The target was a glycosyltransferase from Klebsiella pneumoniae.

Target sequence: MPFDIKFFIFVGYDFLRIGLKFILNGIAHCDKKSLENITLLIISRDNPDEYIKQAKKIGIYDICFFLGEIKDVSPYFNISDFAFLMSDYEPFGLVGIEAMASGNILLSTGVDGIADYLIDGENGYITPRTSEHVTHVVTQCLNLEVDVKNNMLINAYNTAQSYAWDKIALEYSEVISKYKKEYCK

Starting nanobody, numbered sequentially along the chain: QVQLVESGGGLVQAGGSLRLSCAASGNFGVVALVGWYRQTPGSQRELVATILYFDGSYAGNTNYVDSVKGRFTISGDNAKNTVYLQMSSLKPEDTAVYYCNLRSAGYSDPGQYNYWGQGTQVTVSS

This is the structural model for those sequences.
């Protein structure tokens, strides 16, 4: 029965587009017991000063780690349990696939390219862009039964592997198309 | 494999101070959460304080449970790979076995790697 601190991670640029404001406000509205079990990692090349001020104002700065730009994010995804991708648009959503491949349950708006692979309640959670929905999904994540969480992690990993195979097949299809043009002259 | 060795416990009078040390050895990668926990007989382990290790150093951001804020300070020494808990204004309620914990990622597993020391006793007499 040890304490089980849950890592939530945010990776990306354009804090406004990816919704960091909603994430911070949503976490801050969790109850005090929940907040003691949360660590938020924030990796971005964006200037964090406005959001550091926000985190201090709403009382959660101590659980937020503004890590700056990181060239290899894989170890940070690997220590994390849940990854935020709260974009209002996201053509490909490849960061969500990377998070899933690294053992994260994705918390996302599920827009654009993310809709191709995110299935609510199966391999992640669809989370609308409001602080109230963030509070709800974070609370839900903290209360996940171990077997349910492990099953979602397996589903997320399998989703990421399937997406990688689809991408490889697309690349081969493009190469084959080039050869057909050359040979069919 | 990671190993953690705690030291610095002992008997101290109320109002006194102690510094606990947690020496870490082994390869735990580029990011880890290091923390101090404490436990009294018949109770669950209680979080006391945490510090994040990332990119070769212990980060400046630290986290404390409310009951120790202003009295305890967690810090790290990068050269010695050692995390300290400086305890001041000690109270009889602080009497416990103090454990160092290091949480790191498992590269090939979806789970988390947790490592614990064997603990060091702190006894605060009235």

All structures here were computed, and every binding outcome comes from a prediction rather than a measurement.

## Mutant 1: Leu52→Ser

One would expect the Leu52→Ser mutant to bind much more weakly than the starting design. Leu52, in the binder's CDR2, had packed against Phe65 on a strand of the target. With serine, no reliable pose emerged, probably because a small polar side chain could not cover the aromatic ring. The starting sequence remained the working design.

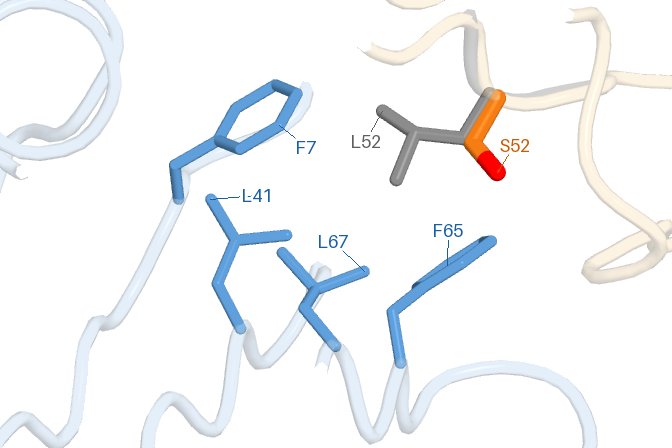
Leu52→Ser overlaid on the earlier pose, with the old side chain gray, the new one orange, and target Phe7, Leu41, Phe65 and Leu67 blue. Here and below, any dashes link polar atoms that lie close in one sampled model; the discussion ignores those that don't recur across predictions.

## Mutant 2: Phe54→Met

The predicted effect of Phe54→Met was reduced binding relative to the working design. The CDR2 phenylalanine had rested on the target's Leu67 and Tyr76, whereas the mutant could not be placed with confidence. Methionine is also hydrophobic, so that property alone seemed insufficient here. The swap was dropped.

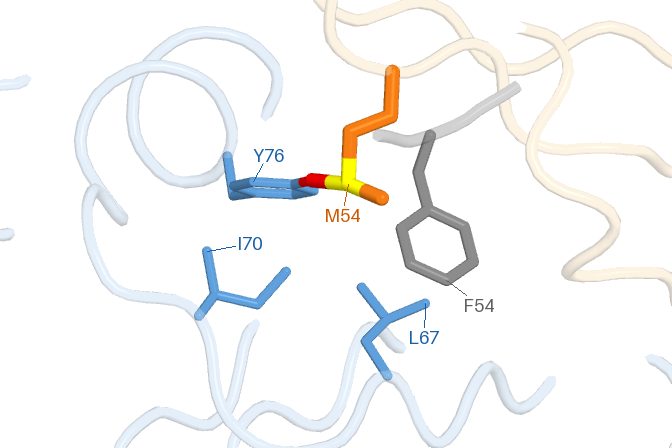
Phe54→Met beside target Leu67, Ile70 and Tyr76.

## Mutant 3: Val31→Phe

As a result of Val31→Phe, much of the predicted affinity was lost. Val31, in CDR1, had nestled against Pro75, Tyr76 and Ile79 of a target helix. The mutant had no dependable pose, suggesting that a site suited to compact valine lacked room for a longer side chain. Valine was retained.

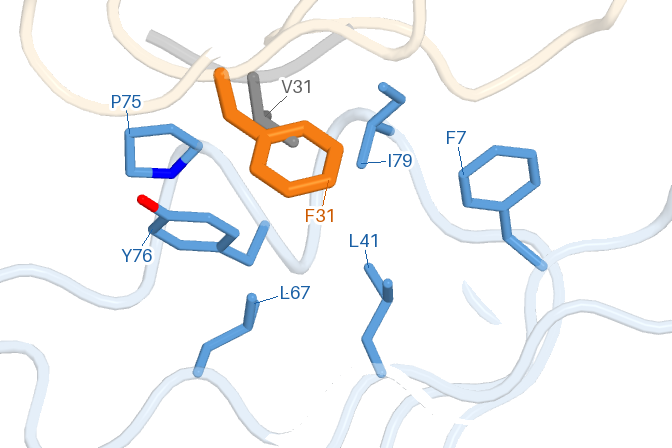
Val31→Phe among target Phe7, Leu41, Leu67, Pro75, Tyr76 and Ile79.

## Mutant 4: Asp55→Leu

Predicted binding dropped sharply with Asp55→Leu. This CDR2 aspartate had only grazed the target's Tyr76, yet its replacement left the pose uncertain. So light a contact did not explain the loss, although aspartate often stabilizes turns and may have helped shape the loop. The swap was not kept.

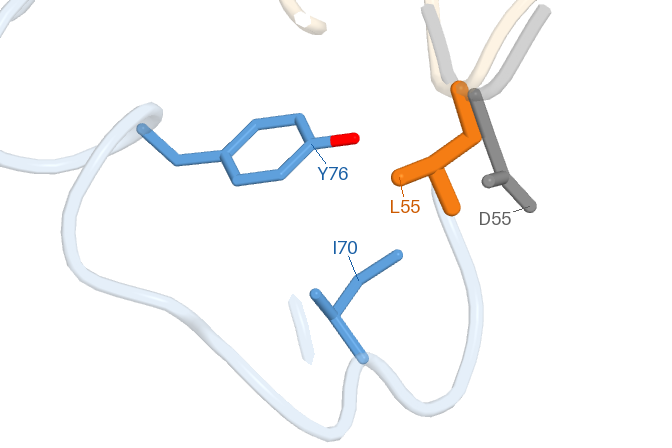
Asp55→Leu overlaid on the earlier pose, near target Ile70 and Tyr76.

## Mutant 5: Phe54→Ala and Ser104→Ala

Introduced together, Phe54→Ala and Ser104→Ala boosted predicted binding. Ala54 only brushed the target's Leu67 and Tyr76, where phenylalanine had packed, and CDR3 position 104 stayed in marginal contact with target Ile79. The contacts offered no clear reason for the gain, and neither swap could be credited alone, but the aromatic ring was evidently dispensable. This mutant became the working design.

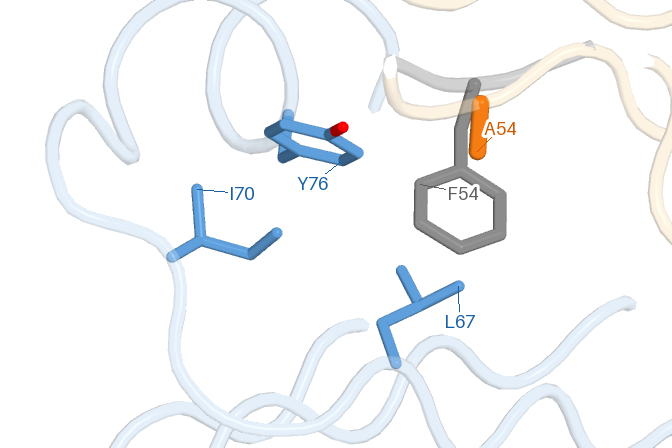
Phe54→Ala beside target Leu67, Ile70 and Tyr76.

## Mutant 6: Asn101→Met and Arg103→Gln

The modelled interaction benefited from Asn101→Met and Arg103→Gln, both in CDR3. Arg103 had formed a salt bridge with the target's Asp81, hydrogen-bonded to the backbone of Ile5 and Ile79, and packed on Phe7. Gln103 gave up the Asp81 and Ile79 links but kept the Ile5 bond and lay against Asp4, Ile5 and Phe7.

Met101 lightly touched target Phe3, where asparagine had made no lasting contact, and the binder's framework Tyr37 gained a hydrogen bond to the Phe3 backbone. A closer fit to the target's N-terminal segment may have outweighed the lost salt bridge. Both swaps were carried forward, with their separate contributions unresolved.

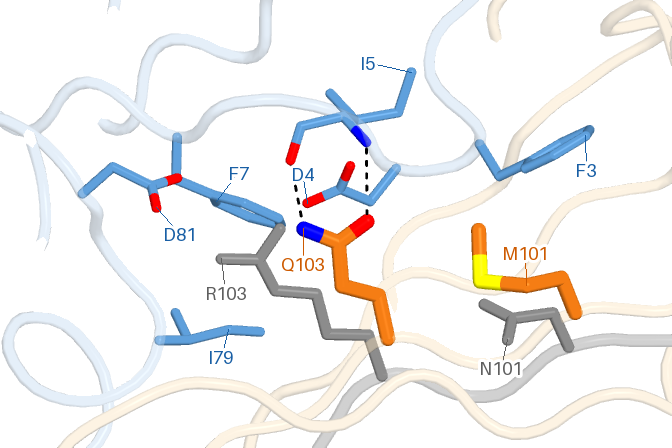
Arg103→Gln and Asn101→Met with target Phe3, Asp4, Ile5, Phe7, Ile79 and Asp81.

## Mutant 7: Leu52→Ser and Ala54→Thr

The mutant with Leu52→Ser and Ala54→Thr was expected to bind far more weakly than the working design. No trustworthy pose remained to replace the packing of Leu52 on target Phe65 or the light touch of Ala54 on target Leu67 and Tyr76. Ser52 had already been damaging alone, so this said little about threonine. Both swaps were discarded.

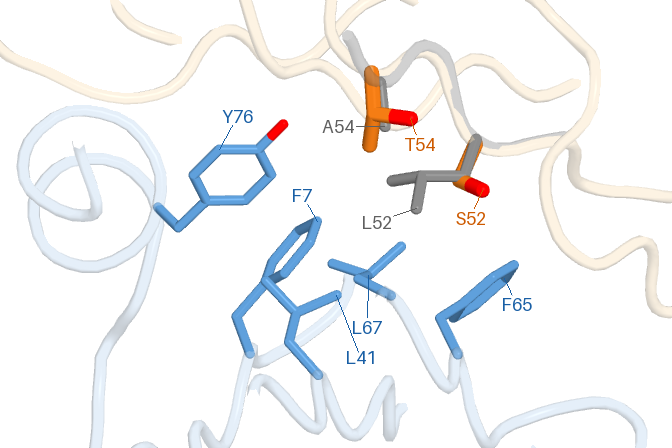
Leu52→Ser and Ala54→Thr overlaid on the earlier pose, with target Phe7, Leu41, Phe65, Leu67 and Tyr76.

## Mutant 8: Ala32→Gly

The effect of Ala32→Gly on computed binding was a large improvement. This CDR1 position only skimmed the target's Ile79 before and after, and the contact changes lay elsewhere. The binder's Ala59 now packed on target Phe65, the Gly106 backbone hydrogen-bonded to target Asn78, and Tyr107 packed on target Asp72. Meanwhile, the binder lost the Tyr37 hydrogen bond and Arg45 packing at target Phe3, along with a hydrogen bond from Gln112 to target Asp81.

Removing a methyl group, or allowing glycine's wider range of backbone angles, may have let the loops settle differently against the target. The mutant became the working design.

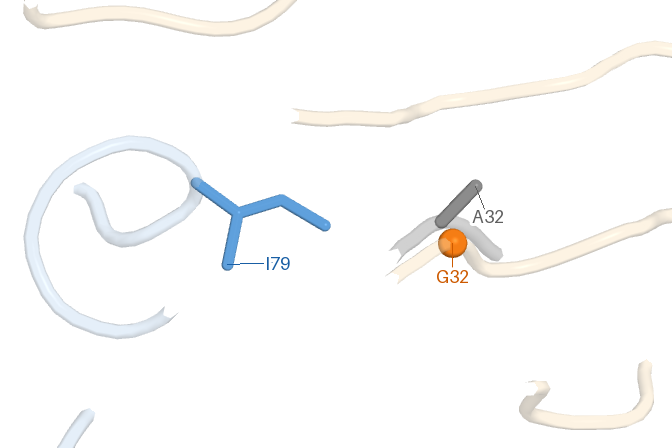
Ala32→Gly next to target Ile79.

## Mutant 9: Pro110→Lys

With Pro110→Lys, predicted affinity was reduced. The CDR3 proline had packed on the target's Ser102, while lysine found no stable partner. The neighboring Gly111 also lost its backbone-to-backbone hydrogen bond with target Asn78, although the binder's Tyr37 gained packing on target Phe3. Proline's rigid ring probably helped hold this part of the loop in place, and it was retained.

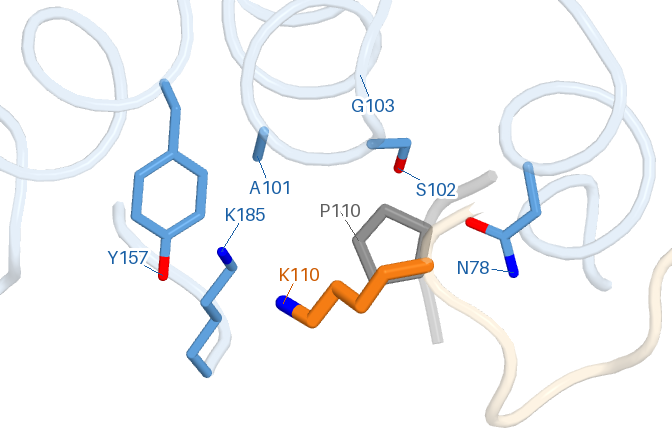
Pro110→Lys with target Asn78, Ala101, Ser102, Gly103, Tyr157 and Lys185.

## Mutant 10: Val30→Thr

Modelled binding fell steeply with Val30→Thr. Threonine, similar to valine in shape, still packed on the target's Pro75 from CDR1. However, the binder's Tyr107 lost its packing on target Asp72 and Pro75 and its backbone hydrogen bond to Asn78. Putting a hydroxyl in place of a methyl group may have unsettled the nonpolar patch that the two loops shared around Pro75. The working design was unchanged.

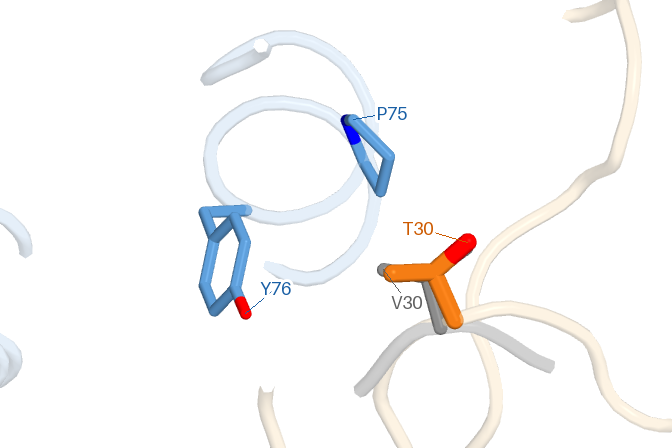
Val30→Thr beside target Pro75 and Tyr76.

## Mutant 11: Val31→Leu and Asn114→His

Swapped into the working design, Val31→Leu and Asn114→His severely impaired predicted binding. Val31 had packed on target Pro75, Tyr76 and Ile79, while Asn114 in CDR3 had barely reached target Asp4. The mutant yielded no reliable pose. This agreed with the earlier sign that position 31 had little spare room, though a contribution from histidine could not be excluded. Neither swap was kept.

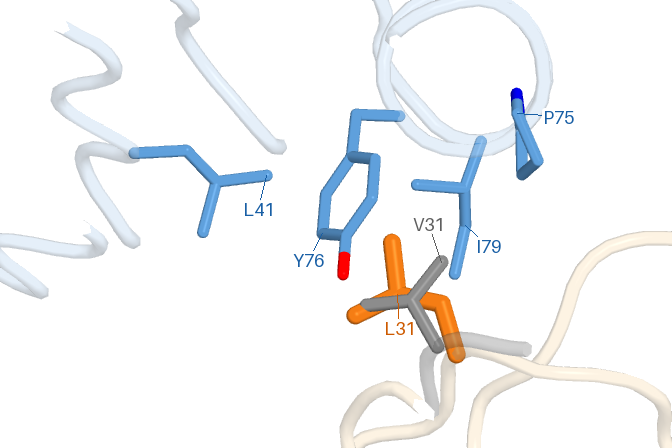
Val31→Leu among target Leu41, Pro75, Tyr76 and Ile79.

## Mutant 12: Val30→Phe and Ser108→Phe

The predicted interaction suffered greatly under Val30→Phe and Ser108→Phe. Val30 had sat against target Pro75, and Ser108 in CDR3 had just touched target Asn78. With both enlarged, the binder could not be positioned confidently. Either ring might have crowded the target helix, and the pair was dropped.

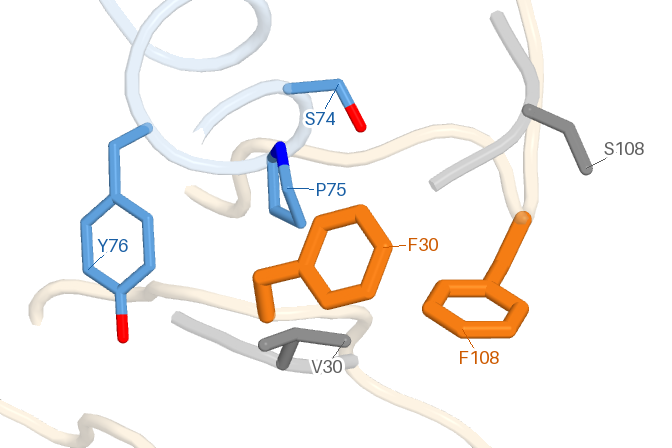
Val30→Phe and Ser108→Phe overlaid on the earlier pose, near target Ser74, Pro75 and Tyr76.

## Mutant 13: Val30→Trp and Gly106→Met

One would expect much weaker binding from the mutant carrying Val30→Trp and Gly106→Met. Its pose was too uncertain to confirm either the packing of position 30 on target Pro75 or the backbone hydrogen bond from position 106 to target Asn78. Tryptophan may have been too bulky, or CDR3 may have needed glycine's conformational freedom. Neither swap was carried forward.

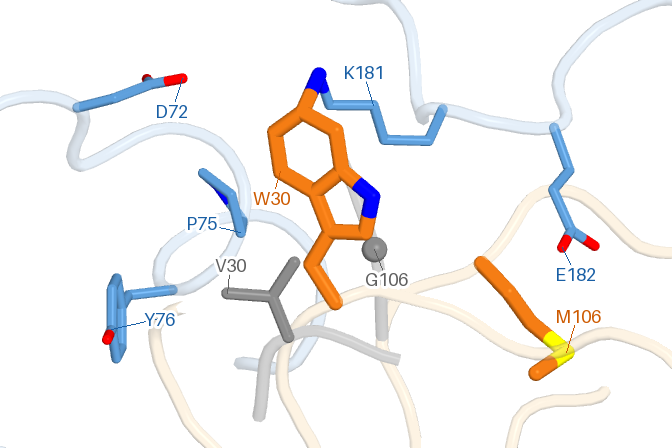
Val30→Trp and Gly106→Met with target Asp72, Pro75, Tyr76, Lys181 and Glu182.

## Mutant 14: Tyr107→Phe

The computed effect of Tyr107→Phe was a large reduction in binding. The CDR3 tyrosine had packed on target Asp72 and Pro75 and bonded through its backbone to Asn78, whereas phenylalanine merely brushed Asn78. Elsewhere, the binder's Asp55 gained packing on target Ile70 and its Asn61 gained a hydrogen bond to target Tyr61, while its Asn63 left target Ile63.

The lost hydrogen bond had not involved the tyrosine hydroxyl, so that group's role was probably indirect, perhaps making the ring a better neighbor for charged Asp72. Tyrosine was retained.

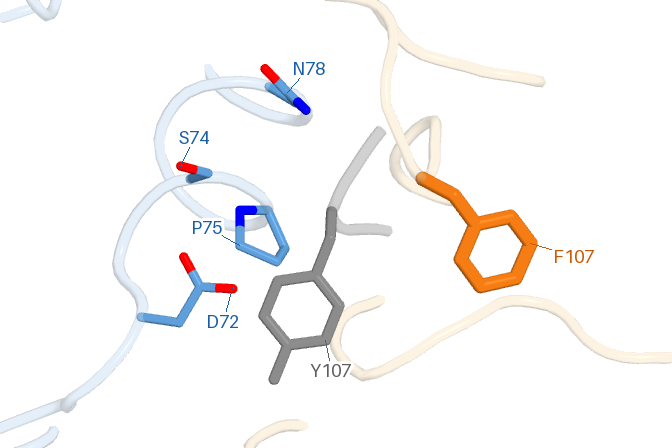
Tyr107→Phe with target Asp72, Ser74, Pro75 and Asn78.

## Mutant 15: Val30→Tyr

Val30→Tyr cost the design much of its predicted affinity. Tyrosine still packed on target Pro75. In the framework, the binder's Asn61 gained a hydrogen bond to target Tyr61 and its Asn63 lost contact with target Ile63. These modest changes did not account for the size of the loss. Together with the other swaps at position 30, the result suggested a preference for a side chain both small and nonpolar, and valine stayed.

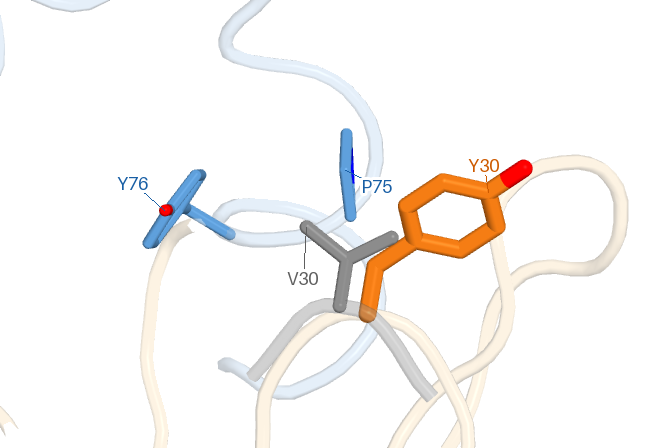
Val30→Tyr beside target Pro75 and Tyr76.

## Mutant 16: Gln103→Arg

Predicted binding dropped markedly with the reversion Gln103→Arg. Like glutamine, arginine bonded to the target's Ile5 backbone and packed on Phe7. It traded packing on Ile5 for Phe3 and Ile79, and restored the Asp81 salt bridge and the Ile79 backbone bond. However, the binder's Tyr107 and Gly111 lost their backbone hydrogen bonds to target Asn78, and its Asn63 lost target Ile63.

The longer side chain appeared to win local contacts at the expense of the rest of CDR3. This single swap showed that glutamine was favored in this background, and it was kept.

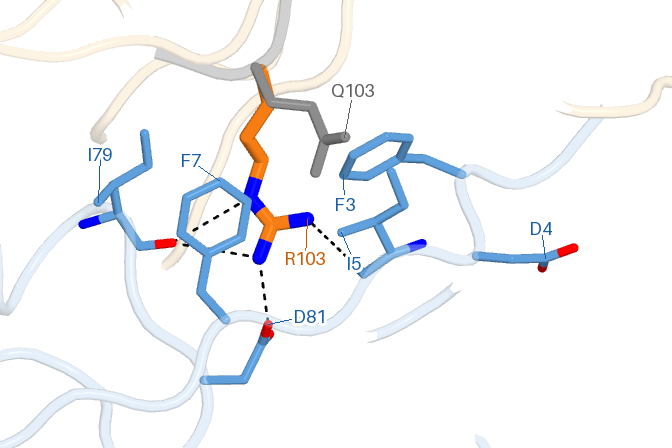
Gln103→Arg with target Phe3, Asp4, Ile5, Phe7, Ile79 and Asp81.

## Mutant 17: Leu52→Met and Ser108→Lys

Placed in the working design, Leu52→Met and Ser108→Lys strongly impaired modelled binding. Met52 kept leucine's packing on target Phe65 and also reached Leu41, while Lys108, like serine, scarcely touched target Asn78. The binder's Asn63 no longer packed on target Ile63. The contacts neither explained so large a decline nor singled out either swap, and both were dropped.

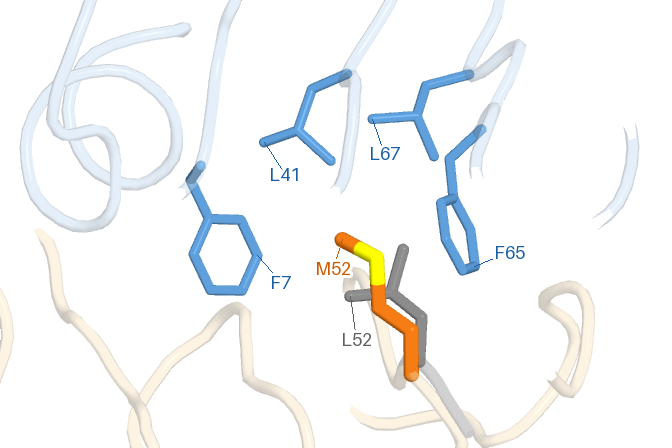
Leu52→Met with target Phe7, Leu41, Phe65 and Leu67.

## Mutant 18: Asp55→Ile and Gln112→Asn

The computed interaction suffered heavily with Asp55→Ile and Gln112→Asn. In the working design, the Asp55 backbone had hydrogen-bonded to target Tyr76, and Gln112 in CDR3 had packed on target Ile79 and bonded to its backbone. The mutant had no credible pose. Isoleucine may have disturbed CDR2, as leucine seemed to, or asparagine may have been too short to reach Ile79. Neither swap was adopted.

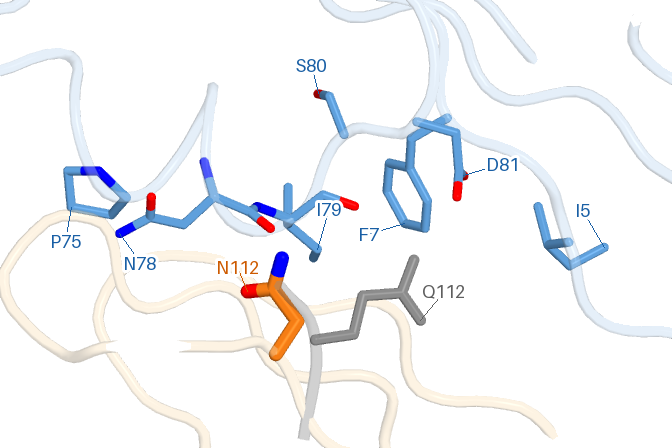
Gln112→Asn overlaid on the earlier pose, with target Ile5, Phe7, Pro75, Asn78, Ile79, Ser80 and Asp81.

## The best design and the target's preferences

The best design was mutant 8, which carried Ala32→Gly, Phe54→Ala, Asn101→Met, Arg103→Gln and Ser104→Ala. It had a confidently modelled interface and was predicted to bind far better than the starting nanobody.

Final sequence: QVQLVESGGGLVQAGGSLRLSCAASGNFGVVGLVGWYRQTPGSQRELVATILYADGSYAGNTNYVDSVKGRFTISGDNAKNTVYLQMSSLKPEDTAVYYCMLQAAGYSDPGQYNYWGQGTQVTVSS

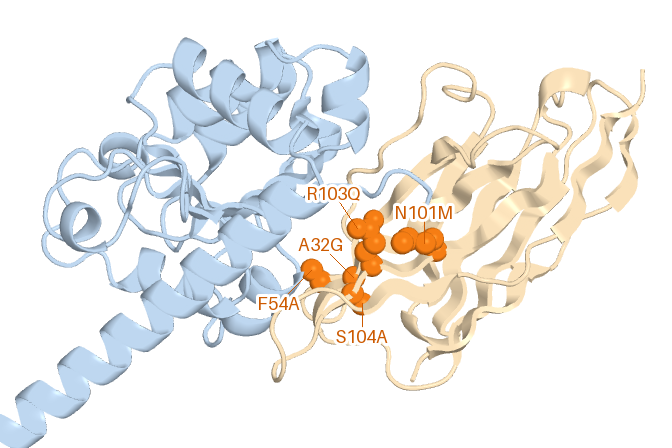
The whole final complex, with the target pale blue, the binder pale orange and the side chains that differ from the start as orange spheres.

On the target's helical stretch from Pro75 to Ile79, the predictions favored compact, nonpolar valines at binder positions 30 and 31, followed by glycine at 32. They also favored a CDR3 able to offer backbone hydrogen bonds to target Asn78, through Gly106, Tyr107, Asp109 and Gly111. Tyrosine at 107 covered target Asp72 and Pro75, proline at 110 appeared to steady the loop, and Gln112 held target Ile79.

On the target's strands and N-terminal loop, the predictions favored leucine at binder position 52 against Phe65 and neutral glutamine at 103 against Ile5 and Phe7. Ala54, Met101 and Ala104 were accepted only in paired swaps, so their individual value remained uncertain. The binder's Leu33 on target Ile5 and Phe7, its Asn61 on target Tyr61, Cys64 and Phe65, and its Asp66 salt bridge to target Lys32 persisted but were never varied.

The predictions disfavored added bulk at binder positions 30 and 31, small polar residues at 30 and 52, methionine at 54, hydrophobic replacements for Asp55, and loss of the Tyr107 hydroxyl or the Pro110 ring. They also disfavored regaining a salt bridge through Arg103 at the cost of the backbone bonds to target Asn78.